Nanobody design against magnesium-dependent phosphatase-1

The target is magnesium-dependent phosphatase-1 from the PX clade: MADKAEKEAVPKLVVFDCDMCLWEPEMFELQQSPTRLDEATNSVVAGTDRVKLFKGAEQALLELSTQERFSDTRVAVASSTSRKESAMACLRLFQVSPGVTANDVLSYREIYPDNKGTHFKSLQKASGIAYKDMLFFDDCNWGDNCRDVEWACPGVVTTKTPNGLTPEKWAEGLVR

The starting nanobody, numbered sequentially along its chain, is: EVQLVESGGGLVQAGGSLRLSCVASGITLSGRPMAWYRQPPGNERDWVATIAGGRTVYADSVKGRFTVSRDNAKNTLYLQMNSLEPEDTATYYCWDELKLIWGQGTLVTVSS

Here is the predicted structure of the unmutated complex.
């Protein structure tokens, strides 16, 4: 009854940029490959470098993998990094909840250098999900990736995360 | 407007050396994260190397044979390729990690 009328609309596909959106630092800053998770600091270790999820990224991945309202929502990453193996290692190492990695939450992994319009066209082809049902988070600190995706893939809803994915930005993206 | 223009490709015999150049305009290369890729005939583009600040990282298939460097005064990125093998035959591209822009490529053919 009233409960159904208050149910929040959710996207069918949530897409995250990796570097400076899900985590910091940029993969190109790493001198060595990521090798392990340091659970005490909640960081992925790559020699002397450490990669850490933003708090909103931890929250988003946990919610997407555990909340009933997201049971029909799929999750993807869209990253233009040249360091694909490092990004994949981080995804496999970060734990969202006991026994569940960030990689386990994802249905799609578009990780390769290109304009992100290419990534989203590939996501539509792979998923069959309409652009209007996709939500994209990207830091957009070096170029307006959100605008590029909106132009190439009309209907995609975007939210900029200039300080990484914070809990506030995660909530902001969902309301749209 | 950012442009990347590769040059220096050509035909070289196995065991030979070649130096590729990527001249940048619209950006300053000093310290900037850049990469080299290559696309063998009929295949996908493969990552070759990344340079960011004073750090360089290479694909296993080219370690010890290829070296990335840059000349800040000429705003040019280089790929020095030594001990070339037929498997190195490809179109080589430079890539701007920040603007997400490719160069147009330069063809390297390594004959046996």
């Amino acid at each position: 009854m009233a409960d159904k009328a208050e149910k929040e609309a959710v996207p069918k596909l949530v897409v995250f940029d990796c570097d400076m959106c899900l985590w910091e630092p940029e993969m190109f800053e790493l001198q060595q490959s990521p090798t392990r998770l340091d659970e005490a600091t909640n960081s992925v270790v790559a020699g002397t470098d450490r990669v850490k999820l933003f708090k909103g990224a931890e929250q988003a991945l946990l919610e997407l993998s555990t909340q009933e309202r997201f049971s029909d929502t799929r999750v993807a990453v869209a990253s233009s990094t040249s360091r694909k193996e490092s990004a994949m290692a981080c995804l496999r190492l970060f734990q969202v909840s006991p026994g569940v990695t960030a990689n386990d939450v994802l249905s799609y992994r578009e990780i390769y250098p290109d304009n992100k319009g290419t990534h989203f066209k590939s996501l539509q082809k792979a998923s069959g999900i309409a652009y209007k049902d996709m939500l994209f988070f990207d830091d957009c600190n070096w170029g307006d990736n959100c605008r590029d995706v909106e132009w190439a893939c009309p209907g995609v809803v975007t939210t900029k995360t200039p300080n990484g994915l914070t809990p506030e930005k995660w909530a902001e993206g969902l309301v749209r | 407007e950012v442009q990347l223009v590769e040059s220096g490709g050509g035909l070289v015999q196995a065991g030979g050396s070649l130096r590729l150049s990527c001249v940048a305009s619209g950006i300053t290369l000093s310290g900037r994260p850049m990469a080299w890729y290559r696309q063998p005939p009929g295949n996908e583009r493969d990552w070759v190397a990344t340079i960011a600040g004073g750090r360089t990282v290479y694909a296993d298939s080219v370690k010890g044979r290829f070296t990335v460097s840059r000349d800040n005064a000429k705003n040019t990125l280089y790929l020095q390729m030594n001990s070339l093998e037929p498997e190195d035959t490809a179109t080589y591209y430079c890539w701007d990690e920040l603007k997400l822009i490719w160069g147009q490529g330069t063809l390297v053919t390594v004959s046996s």

All structures and effects on binding here are computed, not measured.

The first mutant is A52S, in CDR2, where alanine rests against target Phe28. With A52S, predicted binding weakens, and the starting design remains the reference. The complex cannot be modelled reliably, so the contacts offer no explanation.

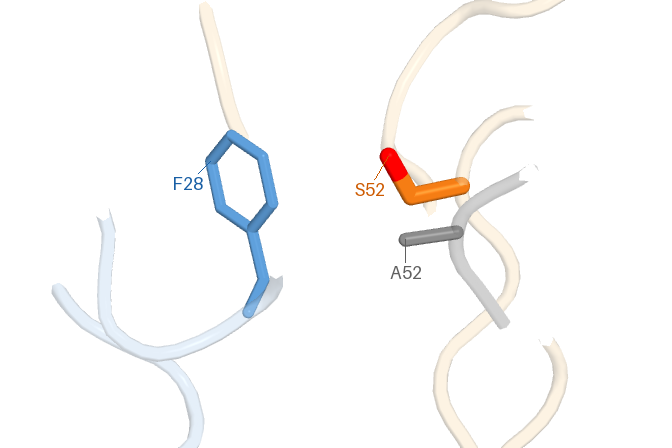
A52S beside target Phe28, with the old side chain gray, the new one orange and target residues blue. Dashes in these pictures mark polar contacts in a single prediction; the text counts only contacts that most of the models share.

In R55G+K99S, the CDR2 arginine being replaced hydrogen-bonds to the backbone of target Glu29 and lies against Gln31, while the CDR3 lysine grazes target Trp142. When both are applied, contact with the target should strengthen, and this becomes the reference. Gly55 only brushes Gln31, and Ser99 makes no lasting contact. Binder Trp47 and Val57 gain contacts with target Arg83 and Gln31 respectively, though binder Glu97 loses its packing against Ser82. Shedding long, positive side chains may let the binder settle closer, but neither replacement can be credited alone.

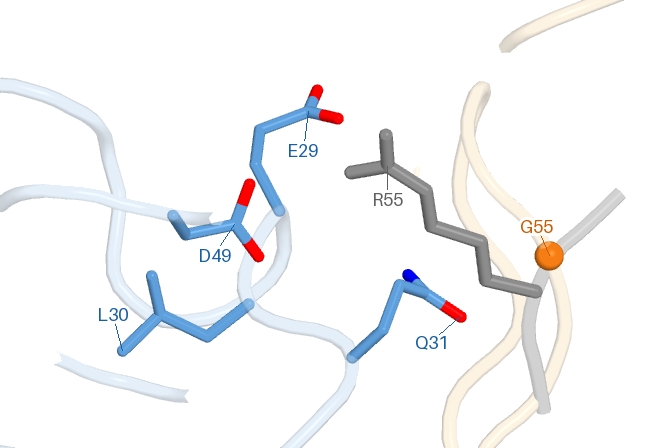
R55G with target Glu29, Leu30, Gln31 and Asp49.

T56L+L100K replaces a CDR2 threonine that skims target Gln31 and a CDR3 leucine that sits against target Ser80. For this mutant, predicted association is strongly disfavored relative to the reference. No dependable pose emerges. Partly burying a lysine's charge could be costly, although Leu56 may also be responsible.

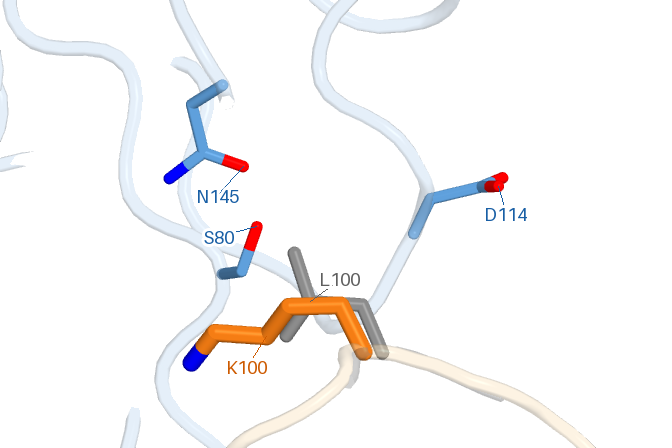
L100K with target Ser80, Asp114 and Asn145.

P33V replaces the CDR1 proline lying against target Phe28. The change is predicted to hurt binding badly, leaving the binder's placement uncertain. Valine is also nonpolar, so proline's ring shape or its restraint on the backbone probably matters.

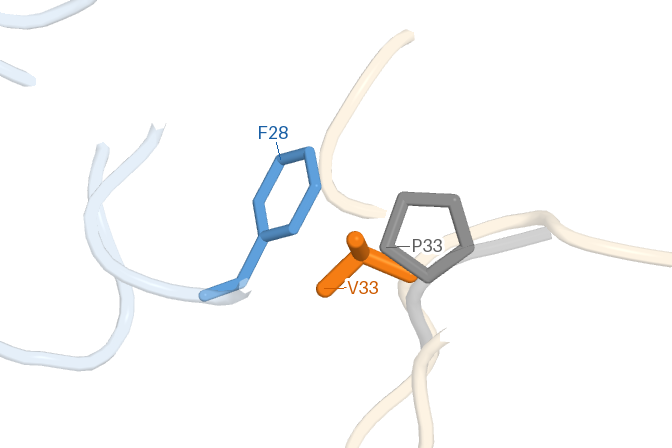
P33V, laid onto the earlier design's pose, beside target Phe28.

E97D+L98F alters adjacent CDR3 residues. Glu97 touches target Phe28 and hydrogen-bonds to both the side chain and backbone of Ser82, while Leu98 contacts target Phe28 and Trp142. Carrying both replacements, the nanobody is expected to bind far more weakly than the reference. Its pose is unresolved, and either a shorter acid or a bulkier ring could be the cause.

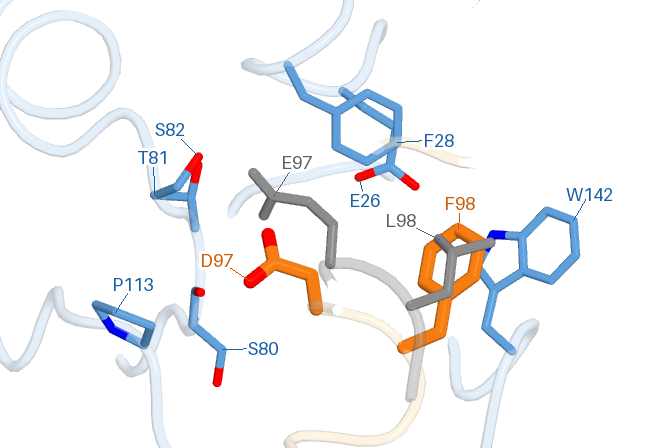
E97D+L98F, laid onto the earlier design's pose, with target residues including Phe28, Ser82 and Trp142.

E97D alone shortens the glutamate that bonds to target Ser82. Relative to the reference, predicted binding deteriorates sharply, with no reliable pose. Aspartate keeps the charge but probably lacks the reach. This replacement is enough to account for the previous result, leaving the effect of Phe98 unknown.

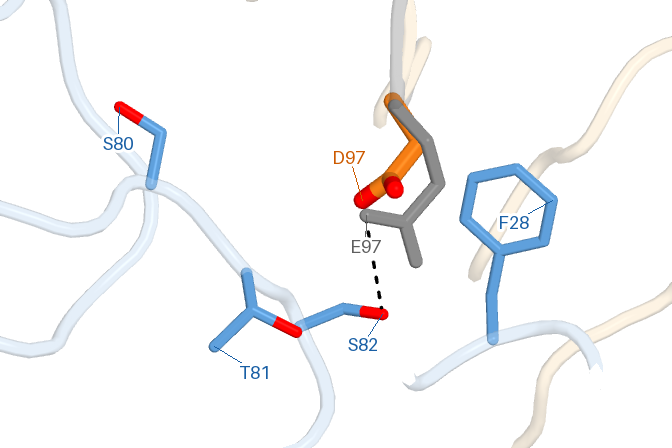
E97D with target Phe28, Ser80, Thr81 and Ser82.

A35Q enlarges a CDR1 alanine that lightly touches target Ser82. With A35Q, modelled binding weakens greatly, and the complex is poorly defined. There is probably too little room for glutamine here.

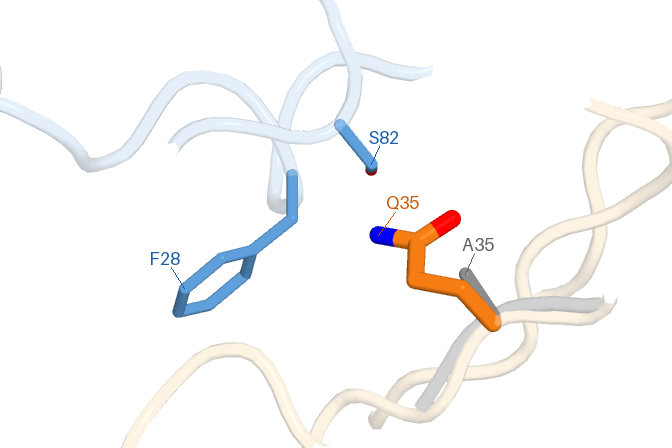
A35Q, laid onto the earlier design's pose, with target Phe28 and Ser82.

E97S returns to the glutamate contacting target Phe28 and Ser82. When it is applied, contact with the target should weaken severely. No trustworthy pose is found. Serine can hydrogen-bond but, like aspartate, is short, which again suggests that length matters.

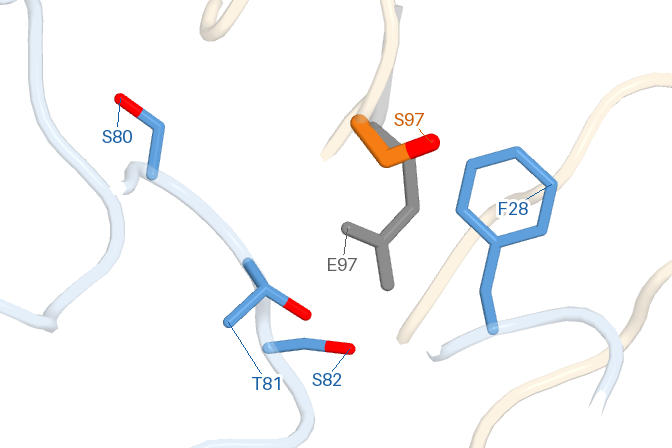
E97S with target Phe28, Ser80, Thr81 and Ser82.

A52S is now made on the reference containing R55G+K99S, where Ala52 still rests against target Phe28. For this mutant, predicted association is favored over the reference, and the replacement is kept. Ser52 retains the Phe28 contact and adds hydrogen bonds to that residue's backbone and to target Gln31. Binder Thr50 now meets target Arg83, and binder Glu97 regains its packing against Ser82. Since the same replacement did worse earlier, background evidently matters; removing nearby Arg55 may let the hydroxyl reach its partners.

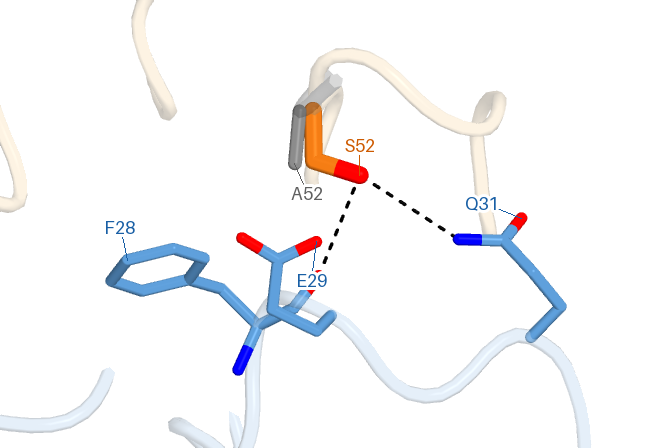
A52S with target Phe28, Glu29 and Gln31.

S52M+T56K replaces that hydrogen-bonding serine and the threonine at the edge of target Gln31. The change is predicted to hurt binding greatly, and yields no credible pose. Methionine cannot reproduce the hydroxyl's bonds and may crowd Phe28, but the lysine's share is unknown.

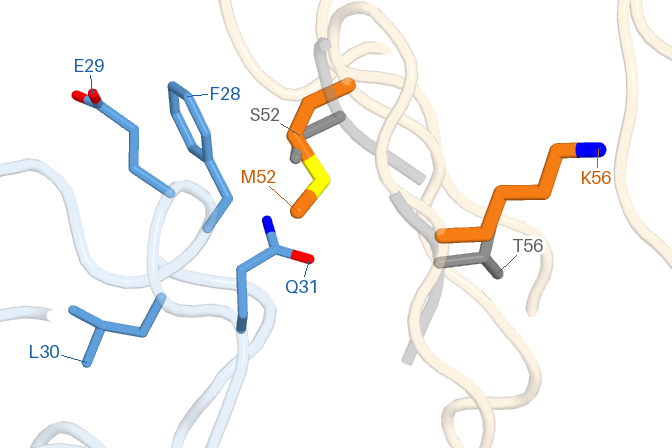
S52M+T56K with target Phe28, Glu29, Leu30 and Gln31.

T50N+G55Q changes two CDR2 residues: Thr50 hydrogen-bonds to target Ser82 and touches Arg83, and Gly55 grazes target Gln31. Carrying these, the nanobody is expected to be a far weaker binder than the reference. Asn50 bonds to both Ser82 and Arg83, and Gln55 lies against Gln31. However, binder Ser52 loses its packing and hydrogen bond with target Phe28, and binder Trp47 leaves Arg83. The new contacts seem to come at the cost of more valuable ones.

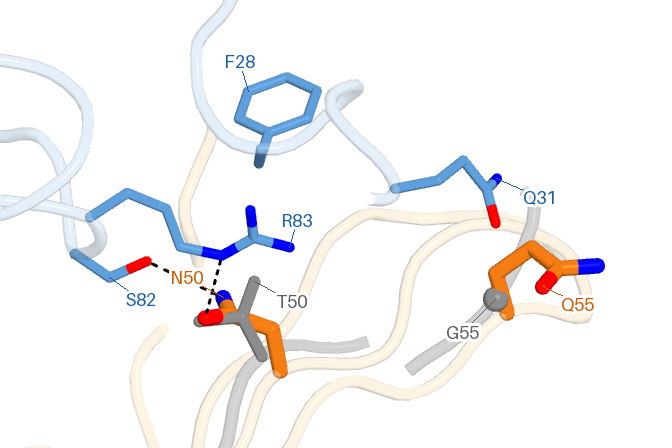
T50N+G55Q with target Phe28, Gln31, Ser82 and Arg83.

G55L+L100Y enlarges the glycine near target Gln31 and the leucine against target Ser80. Relative to the reference, predicted binding deteriorates steeply. The binder cannot be placed with confidence, and crowding at either site is plausible.

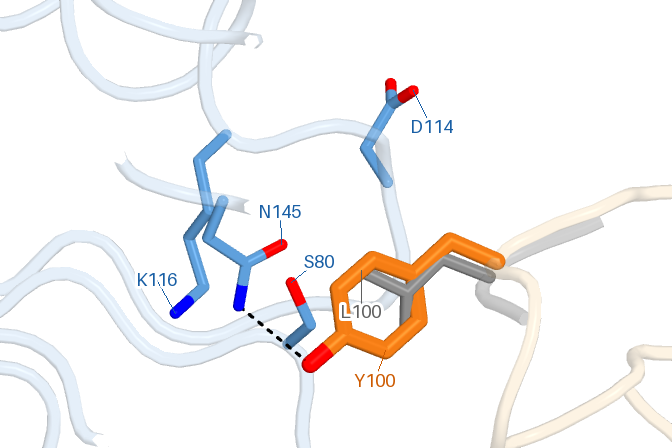
L100Y with target Ser80, Asp114, Lys116 and Asn145.

S52I+L98T replaces the serine bonded to target Phe28 and Gln31, along with the leucine touching Phe28 and Trp142. With this pair, predicted binding weakens greatly and no clear pose remains. Isoleucine lacks the hydroxyl, and threonine offers the aromatic rings less nonpolar surface, so either could contribute.

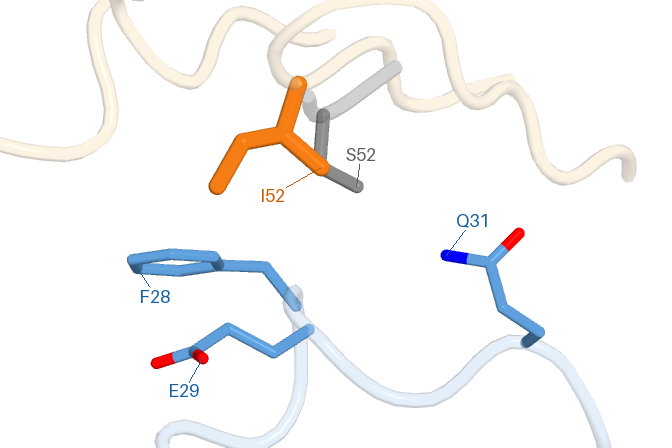
S52I with target Phe28, Glu29 and Gln31.

G54H adds a side chain to a CDR2 glycine that just reaches target Gln31. When it is applied, contact with the target should strengthen, and this becomes the reference. His54 lies against target Glu29 and Gln31, and its backbone hydrogen-bonds to Gln31. These gains apparently outweigh the lost hydrogen bonds from binder Ser52 to Gln31 and from binder Tyr37 to the backbone of target Ser82.

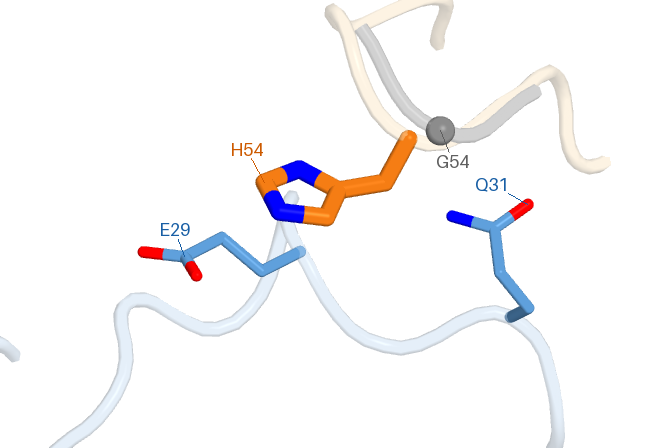
G54H with target Glu29 and Gln31.

G55E replaces the neighboring glycine, also in light contact with target Gln31. For this mutant, predicted association is strongly disfavored relative to the reference, and the pose is uncertain. The charge may repel target Glu29, but mutants containing neutral glutamine or leucine here also fared badly, suggesting a need for glycine's small size or backbone freedom.

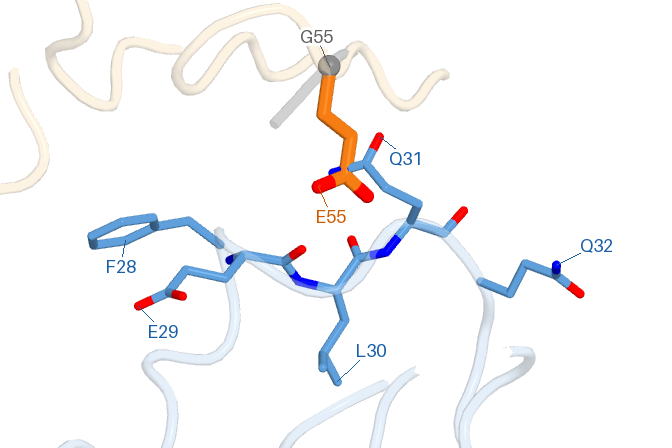
G55E, laid onto the earlier design's pose, with target Phe28 through Gln32.

V57A trims the CDR2 valine that contacts target Gln31 and Arg83. The change is predicted to hurt binding severely, and no convincing pose results. Alanine is probably too small to bridge the nonpolar stretches of those side chains.

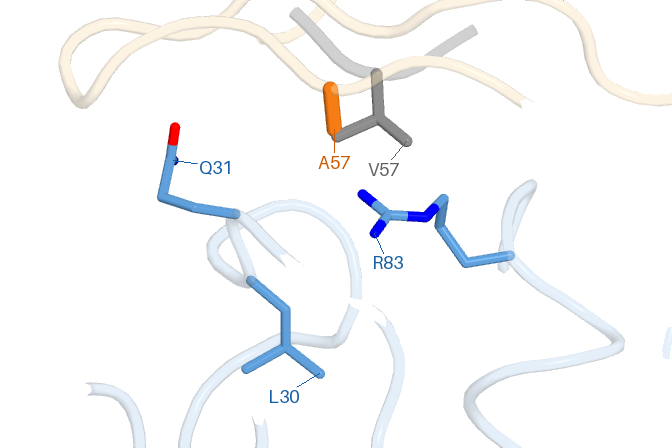
V57A with target Leu30, Gln31 and Arg83.

H54W replaces the histidine lying against target Glu29 and Gln31. Carrying H54W, the nanobody is predicted to bind about as well as the reference, and histidine stays. Trp54 keeps the backbone bond to Gln31 and lies against Phe28 and Glu29. Binder Glu97 gains packing and a hydrogen bond with target Thr81, while binder Thr50 loses contact with Arg83. Either ring appears to fit, with gains and losses roughly balancing.

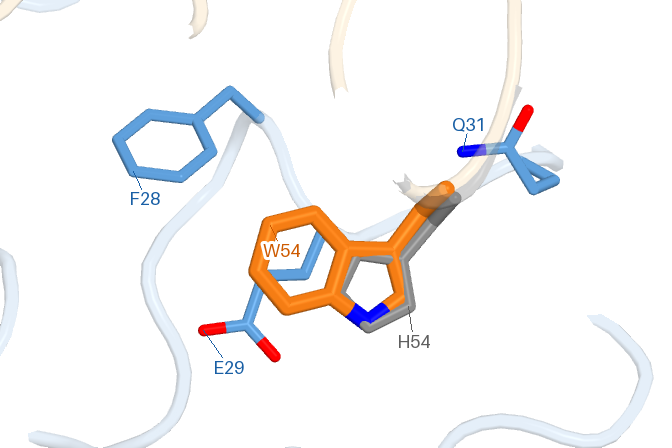
H54W with target Phe28, Glu29 and Gln31.

The best design overall is A52S+G54H+R55G+K99S, which has a confidently modelled interface and is predicted to bind far better than the start: EVQLVESGGGLVQAGGSLRLSCVASGITLSGRPMAWYRQPPGNERDWVATISGHGTVYADSVKGRFTVSRDNAKNTLYLQMNSLEPEDTATYYCWDELSLIWGQGTLVTVSS

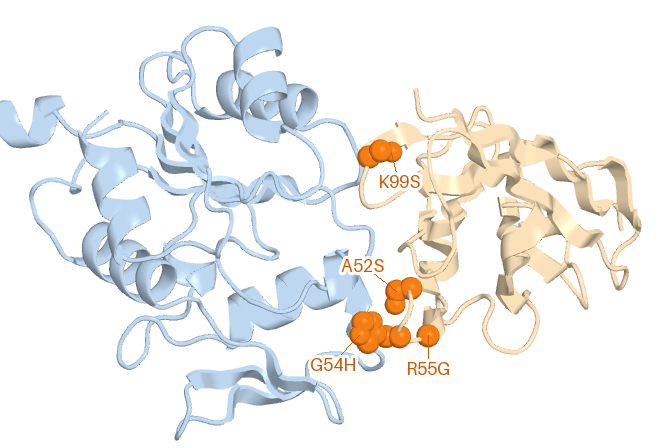
The final complex, with the target pale blue, the binder pale orange and the side chains that differ from the start as orange spheres.

The predictions favor a binder that surrounds target Phe28 and hydrogen-bonds to target Ser82. Binder Glu97 does both and seems to need its full length, while Pro33 provides a rigid contact with Phe28. In CDR2, they favor a small hydroxyl at 52 (in the R55G+K99S background), a histidine or tryptophan ring at 54, glycine at 55, and valine at 57 to span target Gln31 and Arg83.

Binder Thr50 bonds to Ser82, Leu98 contacts Phe28 and Trp142, and Leu100 meets Ser80. Keeping them is the safer reading, although they were only changed in pairs. Binder Tyr37, Trp47, Trp95 and Trp102 supply aromatic contacts across target Ser82, Arg83, Pro113 and Asp114, and were never varied.

The predictions disfavor shortening binder residues 57 or 97, valine at 33, glutamine at 35 and glutamate at 55. Bulky residues at 52 also look risky, as do new contacts that pull CDR2 away from target Phe28.